The binder covers a surface of helices and loops on a bacterial addiction module antidote protein of the HigA family, where nonpolar side chains lie among glutamates on one side and basic residues on the other. It is a 67-residue minibinder that meets this surface mainly through its second and third helices.

Target sequence: MTSKSSIIIRRKTMPKRVGEPIHPGEILAEELEFMGINGVELATKIDVPKNRIYQIVNGERSITADTALRLGKFFGTGPRIWLKLQIAYDLDVASKQMGNVLNDIFTYEHQLT

Starting binder sequence: MTLEEWKEFAKEQFAAYNGPNESLALYDVAANIAMLALLDPEKGIIKKEDARELLKFMKQLIIERLQ

Backbone model:
């Protein structure tokens, strides 16, 4: 049965999904592989428990400011790339969980005009 | 935007960048671009693999610039 509607209704629907979430631990795992070091070596170098590194790499633990500062120093990137990747992940996950809830919240400036 | 358009945008941002030529500063530029690509509801990258590829592309731009 061919679809009757071949025209995409685009003007009235905002894209509400960013693609699959990327946990910053995936990026950390790629950096470790590139450098040829494992999680235990990283944990030792930045003075954190090894389970923190494993949990981050597995996507089970967020990168906090403390961890981002340590990673930023070790990799020479500064902390902001790590924190911004975490923010993007958190917002992506939260927005998908919320669905259309935000559509009922109106920006303050528009409520006056 | 497509991945290729994001790569071109990244190249333009690094080319226009006139701040310190050091790793920390260059990764701040990359971090800002990543936020846009990952969070913009209309222009953002949809596919996870494309977002990873953009990040790798920017890392390479930084490496080449620091040589």
């Amino acid at each position: 049965m061919t679809s009757k509607s071949s025209i995409i209704i685009r003007r009235k629907t905002m894209p509400k999904r960013v693609g699959e979430p990327i946990h910053p631990g995936e990026i950390l795992a790629e950096e470790l592989e590139f450098m040829g070091i494992n999680g235990v070596e990283l944990a030792t170098k930045i003075d954190v428990p090894k389970n923190r590194i494993y949990q981050i790499v597995n996507g089970e633990r967020s990168i906090t400011a403390d961890t981002a500062l340590r990673l930023g120093k070790f990799f020479g990137t500064g902390p902001r790339i790590w924190l911004k990747l975490q923010i993007a992940y958190d917002l992506d996950v939260a927005s998908k969980q919320m669905g259309n809830v935000l559509n009922d919240i109106f920006t303050y400036e528009h409520q006056l005009t | 935007m497509t991945l290729e358009e994001w790569k071109e945008f990244a190249k333009e941002q690094f080319a226009a960048y006139n701040g310190p030529n050091e790793s920390l500063a260059l990764y701040d530029v990359a971090a800002n671009i990543a936020m846009l690509a990952l969070l913009d509801p209309e222009k953002g990258i949809i596919k996870k693999e494309d977002a990873r590829e953009l990040l790798k592309f920017m890392k390479q731009l930084i490496i080449e610039r620091l040589q």

All structures and binding outcomes here are computational estimates, and none has been measured. Each design is built on and compared with the baseline, the best design so far.

The binder's D28, in helix 2, forms a salt bridge with target R80, while loop residue K47 has no steady partner. Is D28W with K47L a help, a hindrance, or neither? A large predicted hindrance. No reliable binding arrangement emerges. Trading a charge pair for a bulky ring may be responsible, but the two mutations cannot be separated.

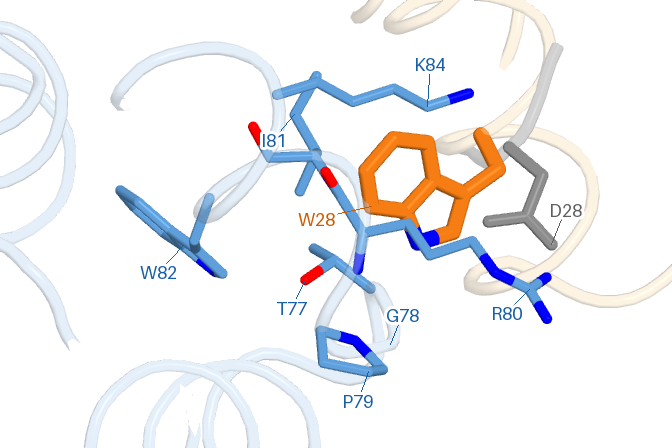
D28W is laid onto the earlier pose near target R80, I81 and K84, with the old side chain gray, the new one orange and target residues blue. Throughout, dashed lines are the polar contacts of just the one model drawn; some don't hold up in repeat predictions, and the text doesn't count them.

What does L24P, early in helix 2 where leucine touches target G78, do to affinity? It raises predicted affinity greatly, and this design becomes the baseline. Proline rests against target T77, while binder I46 loses its contacts with target G19 and E20. Proline's rigidity may suit the start of the helix.

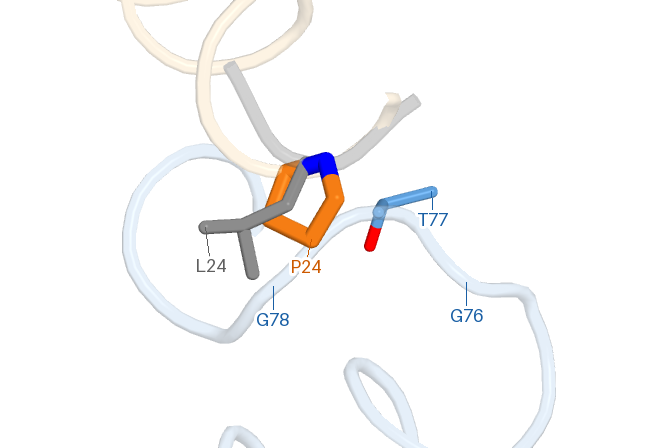
L24P is shown beside target G76, T77 and G78.

In helix 2, N32 hydrogen-bonds to target K84, and L38 touches target A88 while its backbone bonds to target R17. Is N32Y with L38W a neutral change? No, it is predicted to be very detrimental. Tryptophan reaches target I22, L85 and A88, but tyrosine finds no lasting partner. The lost hydrogen bonds or the added bulk could be the cause.

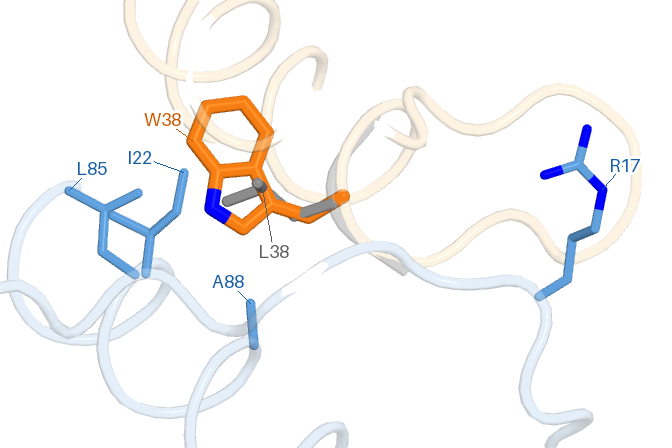
L38W is shown among target R17, I22, L85 and A88.

Is there any benefit from K48I, in helix 3, where lysine lies against target E20 and I22 and pairs with E26? None, it is a predicted liability. Isoleucine contacts the target loop from R17 to E20 and at I22, adding a backbone hydrogen bond to V18. These contacts apparently fail to repay the lost salt bridge.

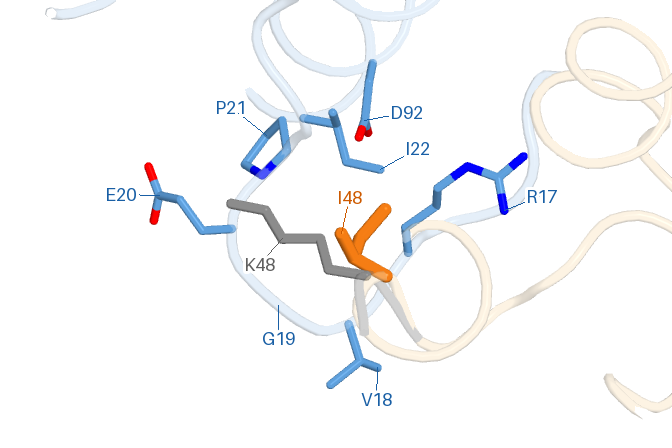
K48I is shown near target R17, V18, E20 and I22, with the old binder laid onto the new pose.

How does affinity change when K48I, removing that same salt bridge, is joined by L38Q, replacing the leucine against target A88? Predicted affinity falls sharply, and the binder cannot be placed with confidence. Since K48I alone costs less, a polar glutamine in this nonpolar spot probably adds harm.

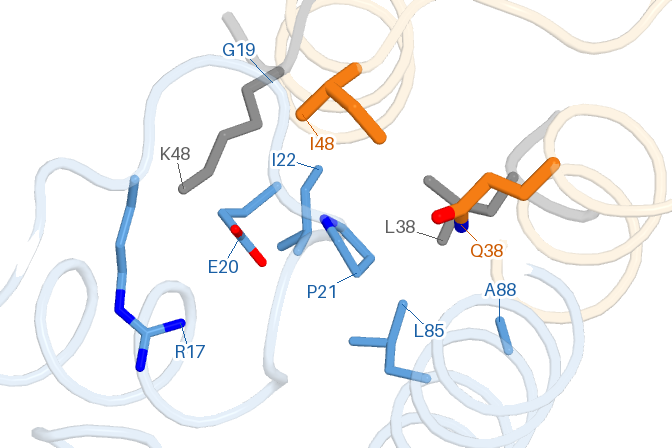
K48I and L38Q are shown with target E20, I22, L85 and A88.

The binder's A31, in helix 2, nestles against target I81 and K84. What is your verdict on A31F? A severe hindrance to predicted binding. The model gives no trustworthy complex, plausibly because the helix lies too close to the target to admit a ring.

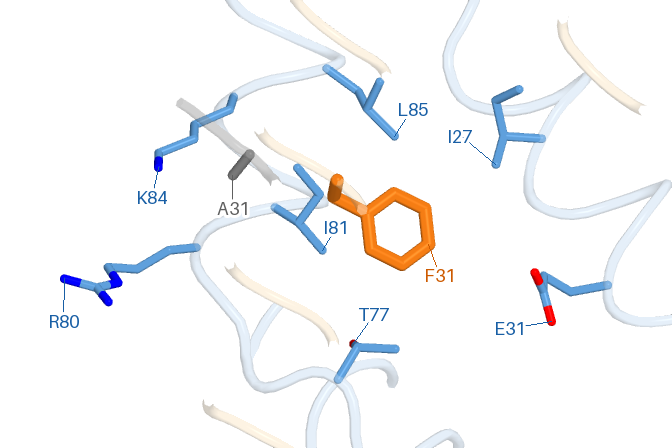
A31F is shown among target I27, R80, I81 and K84.

What do D28W and K48V do together, replacing the binder's salt-bridge partners for target R80 and E26? They lower predicted affinity greatly. With the binder's placement uncertain, new contacts cannot be read, though neither replacement can pair with a charge.

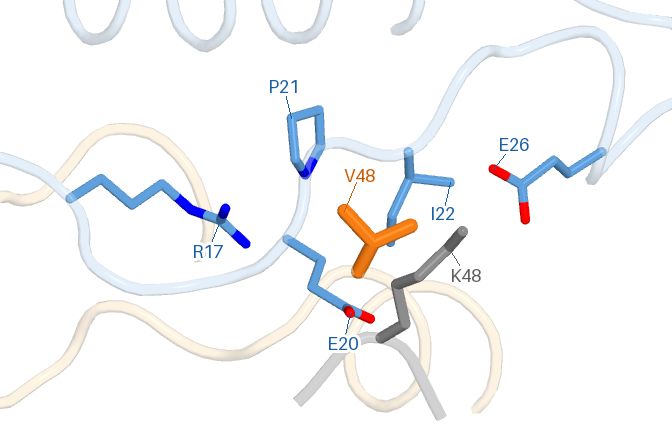
K48V is laid onto the earlier pose near target E20, I22 and E26.

In helix 2, A34 grazes target L85, and L39 rests on target A88 and L91. Is A34L with L39F neutral? No, modelled binding is far worse. Both new residues keep the same neighbours, and binder R52 gains target I22, but binder M35 loses target I87 and binder L38 loses target A88. Extra bulk from either mutation may unseat the helix.

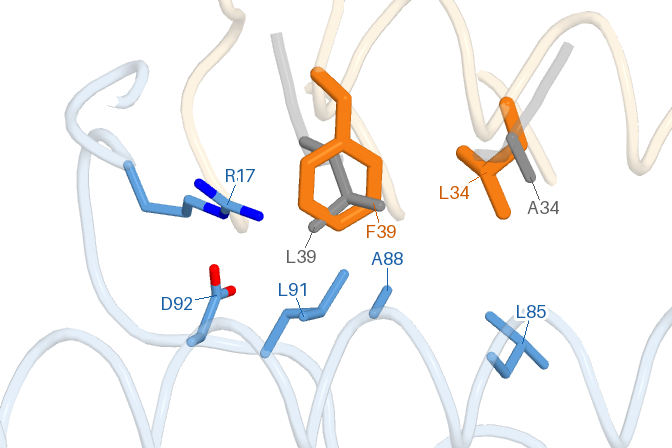
L39F and A34L are shown with target L85, A88 and L91.

Does L38F alone bring any benefit over the leucine that meets target A88 and R17? No benefit and no harm are predicted, so leucine stays. Phenylalanine keeps those contacts and adds target L85, while binder Y27 gains target I81. A ring of this size seems tolerated, but extra contacts need not improve a design.

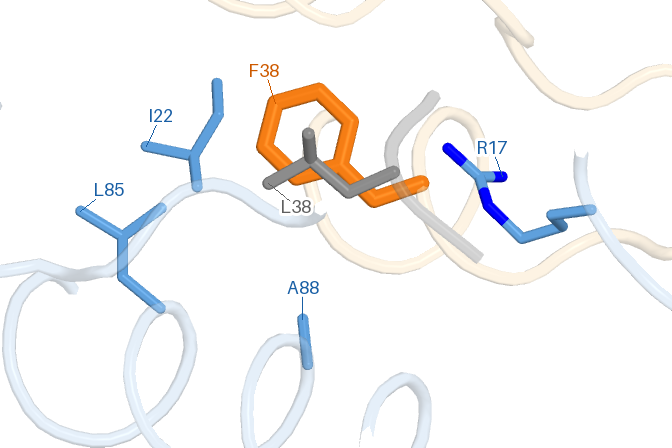
L38F is shown among target R17, I22, L85 and A88.

Y27, in helix 2, leans on target T77, and the binder's loop residue I45 makes a backbone hydrogen bond to target R17. How does affinity respond to Y27F with I45Q? Predicted affinity falls. Phenylalanine still meets T77, glutamine only brushes target R17 and D92, and the binder shifts. A loosened loop is one possible reason, the missing hydroxyl another.

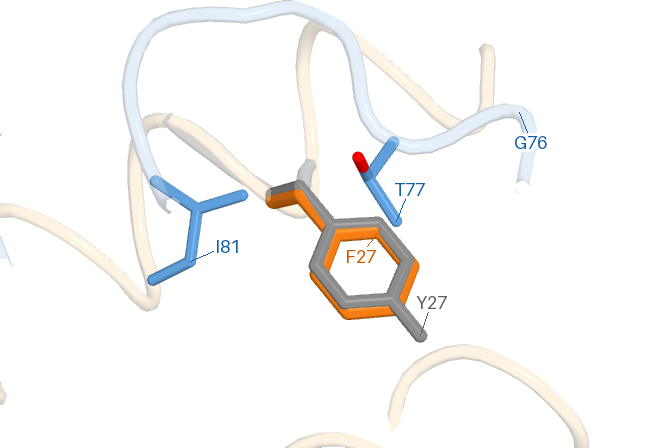
Y27F is shown beside target G76, T77 and I81.

In helix 3, R52 forms salt bridges with target E26 and E30, and K59 with target E31. Do R52K and K59R help, hinder, or neither? They help predicted binding, and both enter the baseline. K52 pairs with E26 and touches E30, while R59 keeps E31 and reaches target F34. Binder K48 adds a salt bridge to target E20, and binder I63 also meets F34. Charge is unchanged, so side-chain reach and shape probably explain the gain.

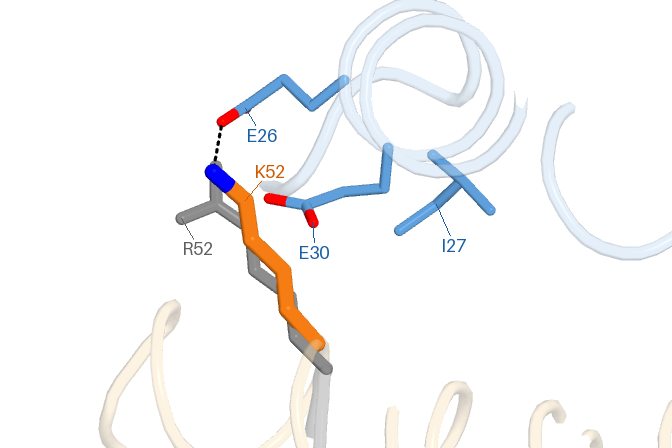
R52K is shown with target E26, I27 and E30.

Binder A34 only skims target L85, while L55, in helix 3, touches target I27. What does A34L with L55Y do to affinity? It raises predicted affinity, and both mutations are carried forward. Tyrosine spans target I27, E30, E31 and I81 and hydrogen-bonds to E31, whereas L34 makes only glancing contact. Elsewhere, binder L38 and K52 gain target I22 as some other contacts lapse. A ring tipped with a hydroxyl suits this nonpolar patch edged with acids, although its contribution is not isolated.

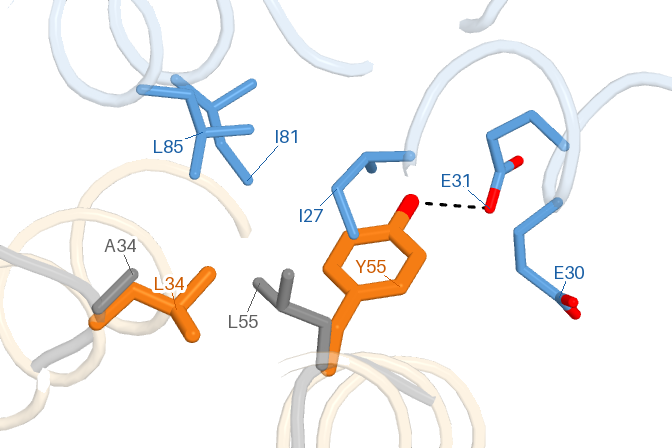
L55Y and A34L are shown with target I27, E30, E31, I81 and L85.

Is L39M, replacing the leucine against target A88 and L91, a neutral change? Yes, it is computed to be about neutral, and the baseline stands. Methionine covers the same residues, while binder M35 trades target I87 for A88. Either flexible nonpolar side chain seems to serve.

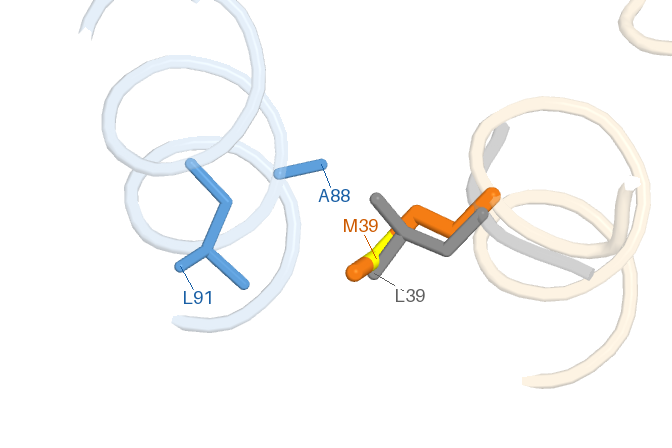
L39M is shown beside target A88 and L91.

Is anything gained from Y55R with K56Y, where the binder's tyrosine spans target I27, E30, E31 and I81 and its lysine touches E30? Nothing, the pair is a major predicted liability. Arginine keeps I27 and pairs with E30 but gives up E31 and I81, and Y56 hardly reaches E30. Binder K52 also loses its salt bridge to target E26. The new charge pair seemingly cannot offset these losses.

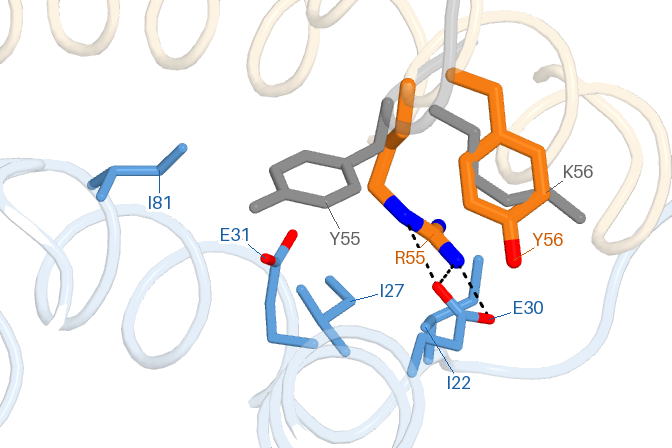
Y55R and K56Y are shown with target I27, E30, E31 and I81.

Binder N32 hydrogen-bonds to target K84, and K47, in the binder's loop, has no regular contact. How does affinity change with N32D and K47P? Predicted affinity holds steady, and neither is kept. Aspartate forms a salt bridge with K84, and proline just grazes target R17. Either kind of polar partner may satisfy K84.

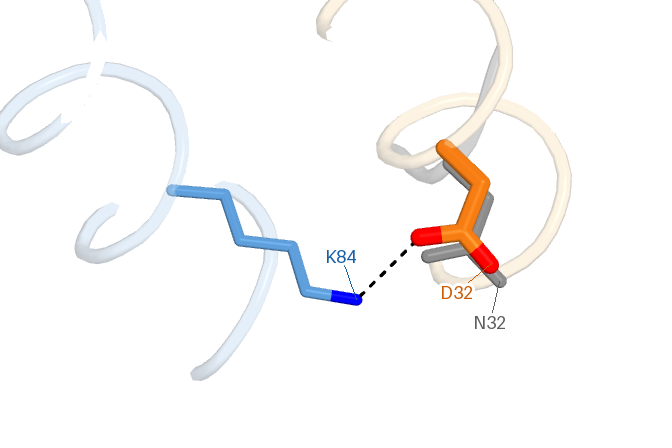
N32D is shown beside target K84.

What is your verdict on D28L with Y55F, replacing the aspartate paired with target R80 and the tyrosine hydrogen-bonded to target E31? A predicted hindrance. Leucine lies along target R80 and K84, and phenylalanine retains target I27, E31 and I81, but both polar bonds vanish and binder R59 loses target E30. Nonpolar contact appears a poor substitute at one or both positions.

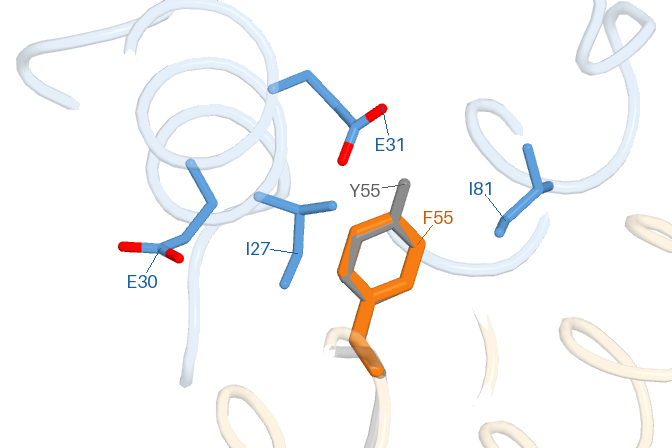
Y55F is shown among target I27, E30, E31 and I81.

Binder A31 sits against target I81, and A51, in helix 3, scarcely reaches target I22. What does A31D with A51M do to affinity? It lowers predicted affinity. Aspartate gains salt bridges to target R80 and K84, and methionine meets target I22 and I27, yet binder L38 loses I22 amid other rearrangements. The contacts alone do not explain the drop, though burying a charge beside I81 may be costly.

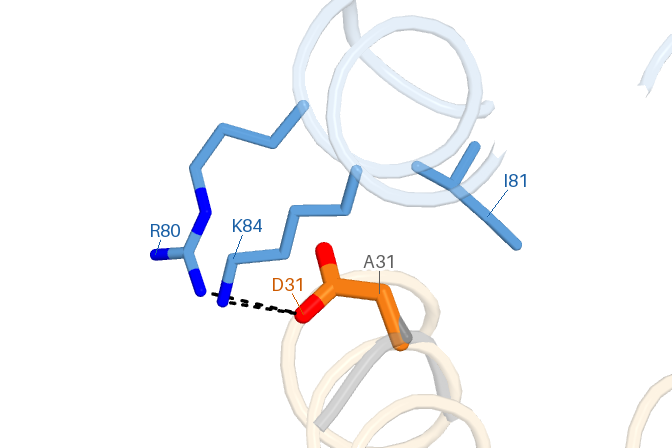
A31D is shown with target R80, I81 and K84.

The best design overall carries L24P, A34L, R52K, L55Y and K59R. It ranks far above the start, and its interface is predicted with confidence.

Final binder sequence: MTLEEWKEFAKEQFAAYNGPNESPALYDVAANILMLALLDPEKGIIKKEDAKELYKFMRQLIIERLQ

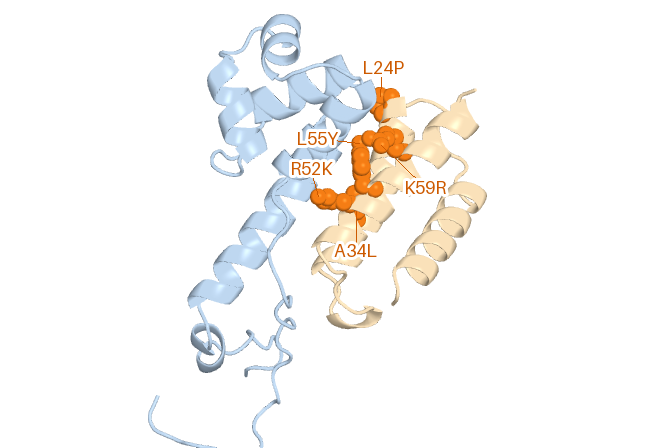
The whole final complex is shown with the target pale blue, the binder pale orange and the side chains that differ from the start as orange spheres.

Along the binder's helix 2, the predictions favor proline at 24, a small alanine at 31 against target I81, and polar partners for the target's basic residues: aspartate at 28 for R80, and asparagine or aspartate at 32 for K84. Nonpolar side chains at binder positions 35, 38 and 39 cover target I87, A88 and L91, with phenylalanine tolerated at 38 and methionine at 39.

Along helix 3, they favor positive charges facing target E20, E26, E30 and E31, namely lysines at 48 and 52 and arginine at 59, with tyrosine at 55 reaching across target I27 and I81. The support for binder K52, R59 and Y55 comes from paired mutations.

The clearest things to avoid are a bulky ring at 31 and a nonpolar replacement for the lysine at 48. Paired mutations also argue against removing the acid at 28 or putting glutamine at 38. Throughout, the predictions favor side chains that match the local charge and space over those that merely touch more of the target.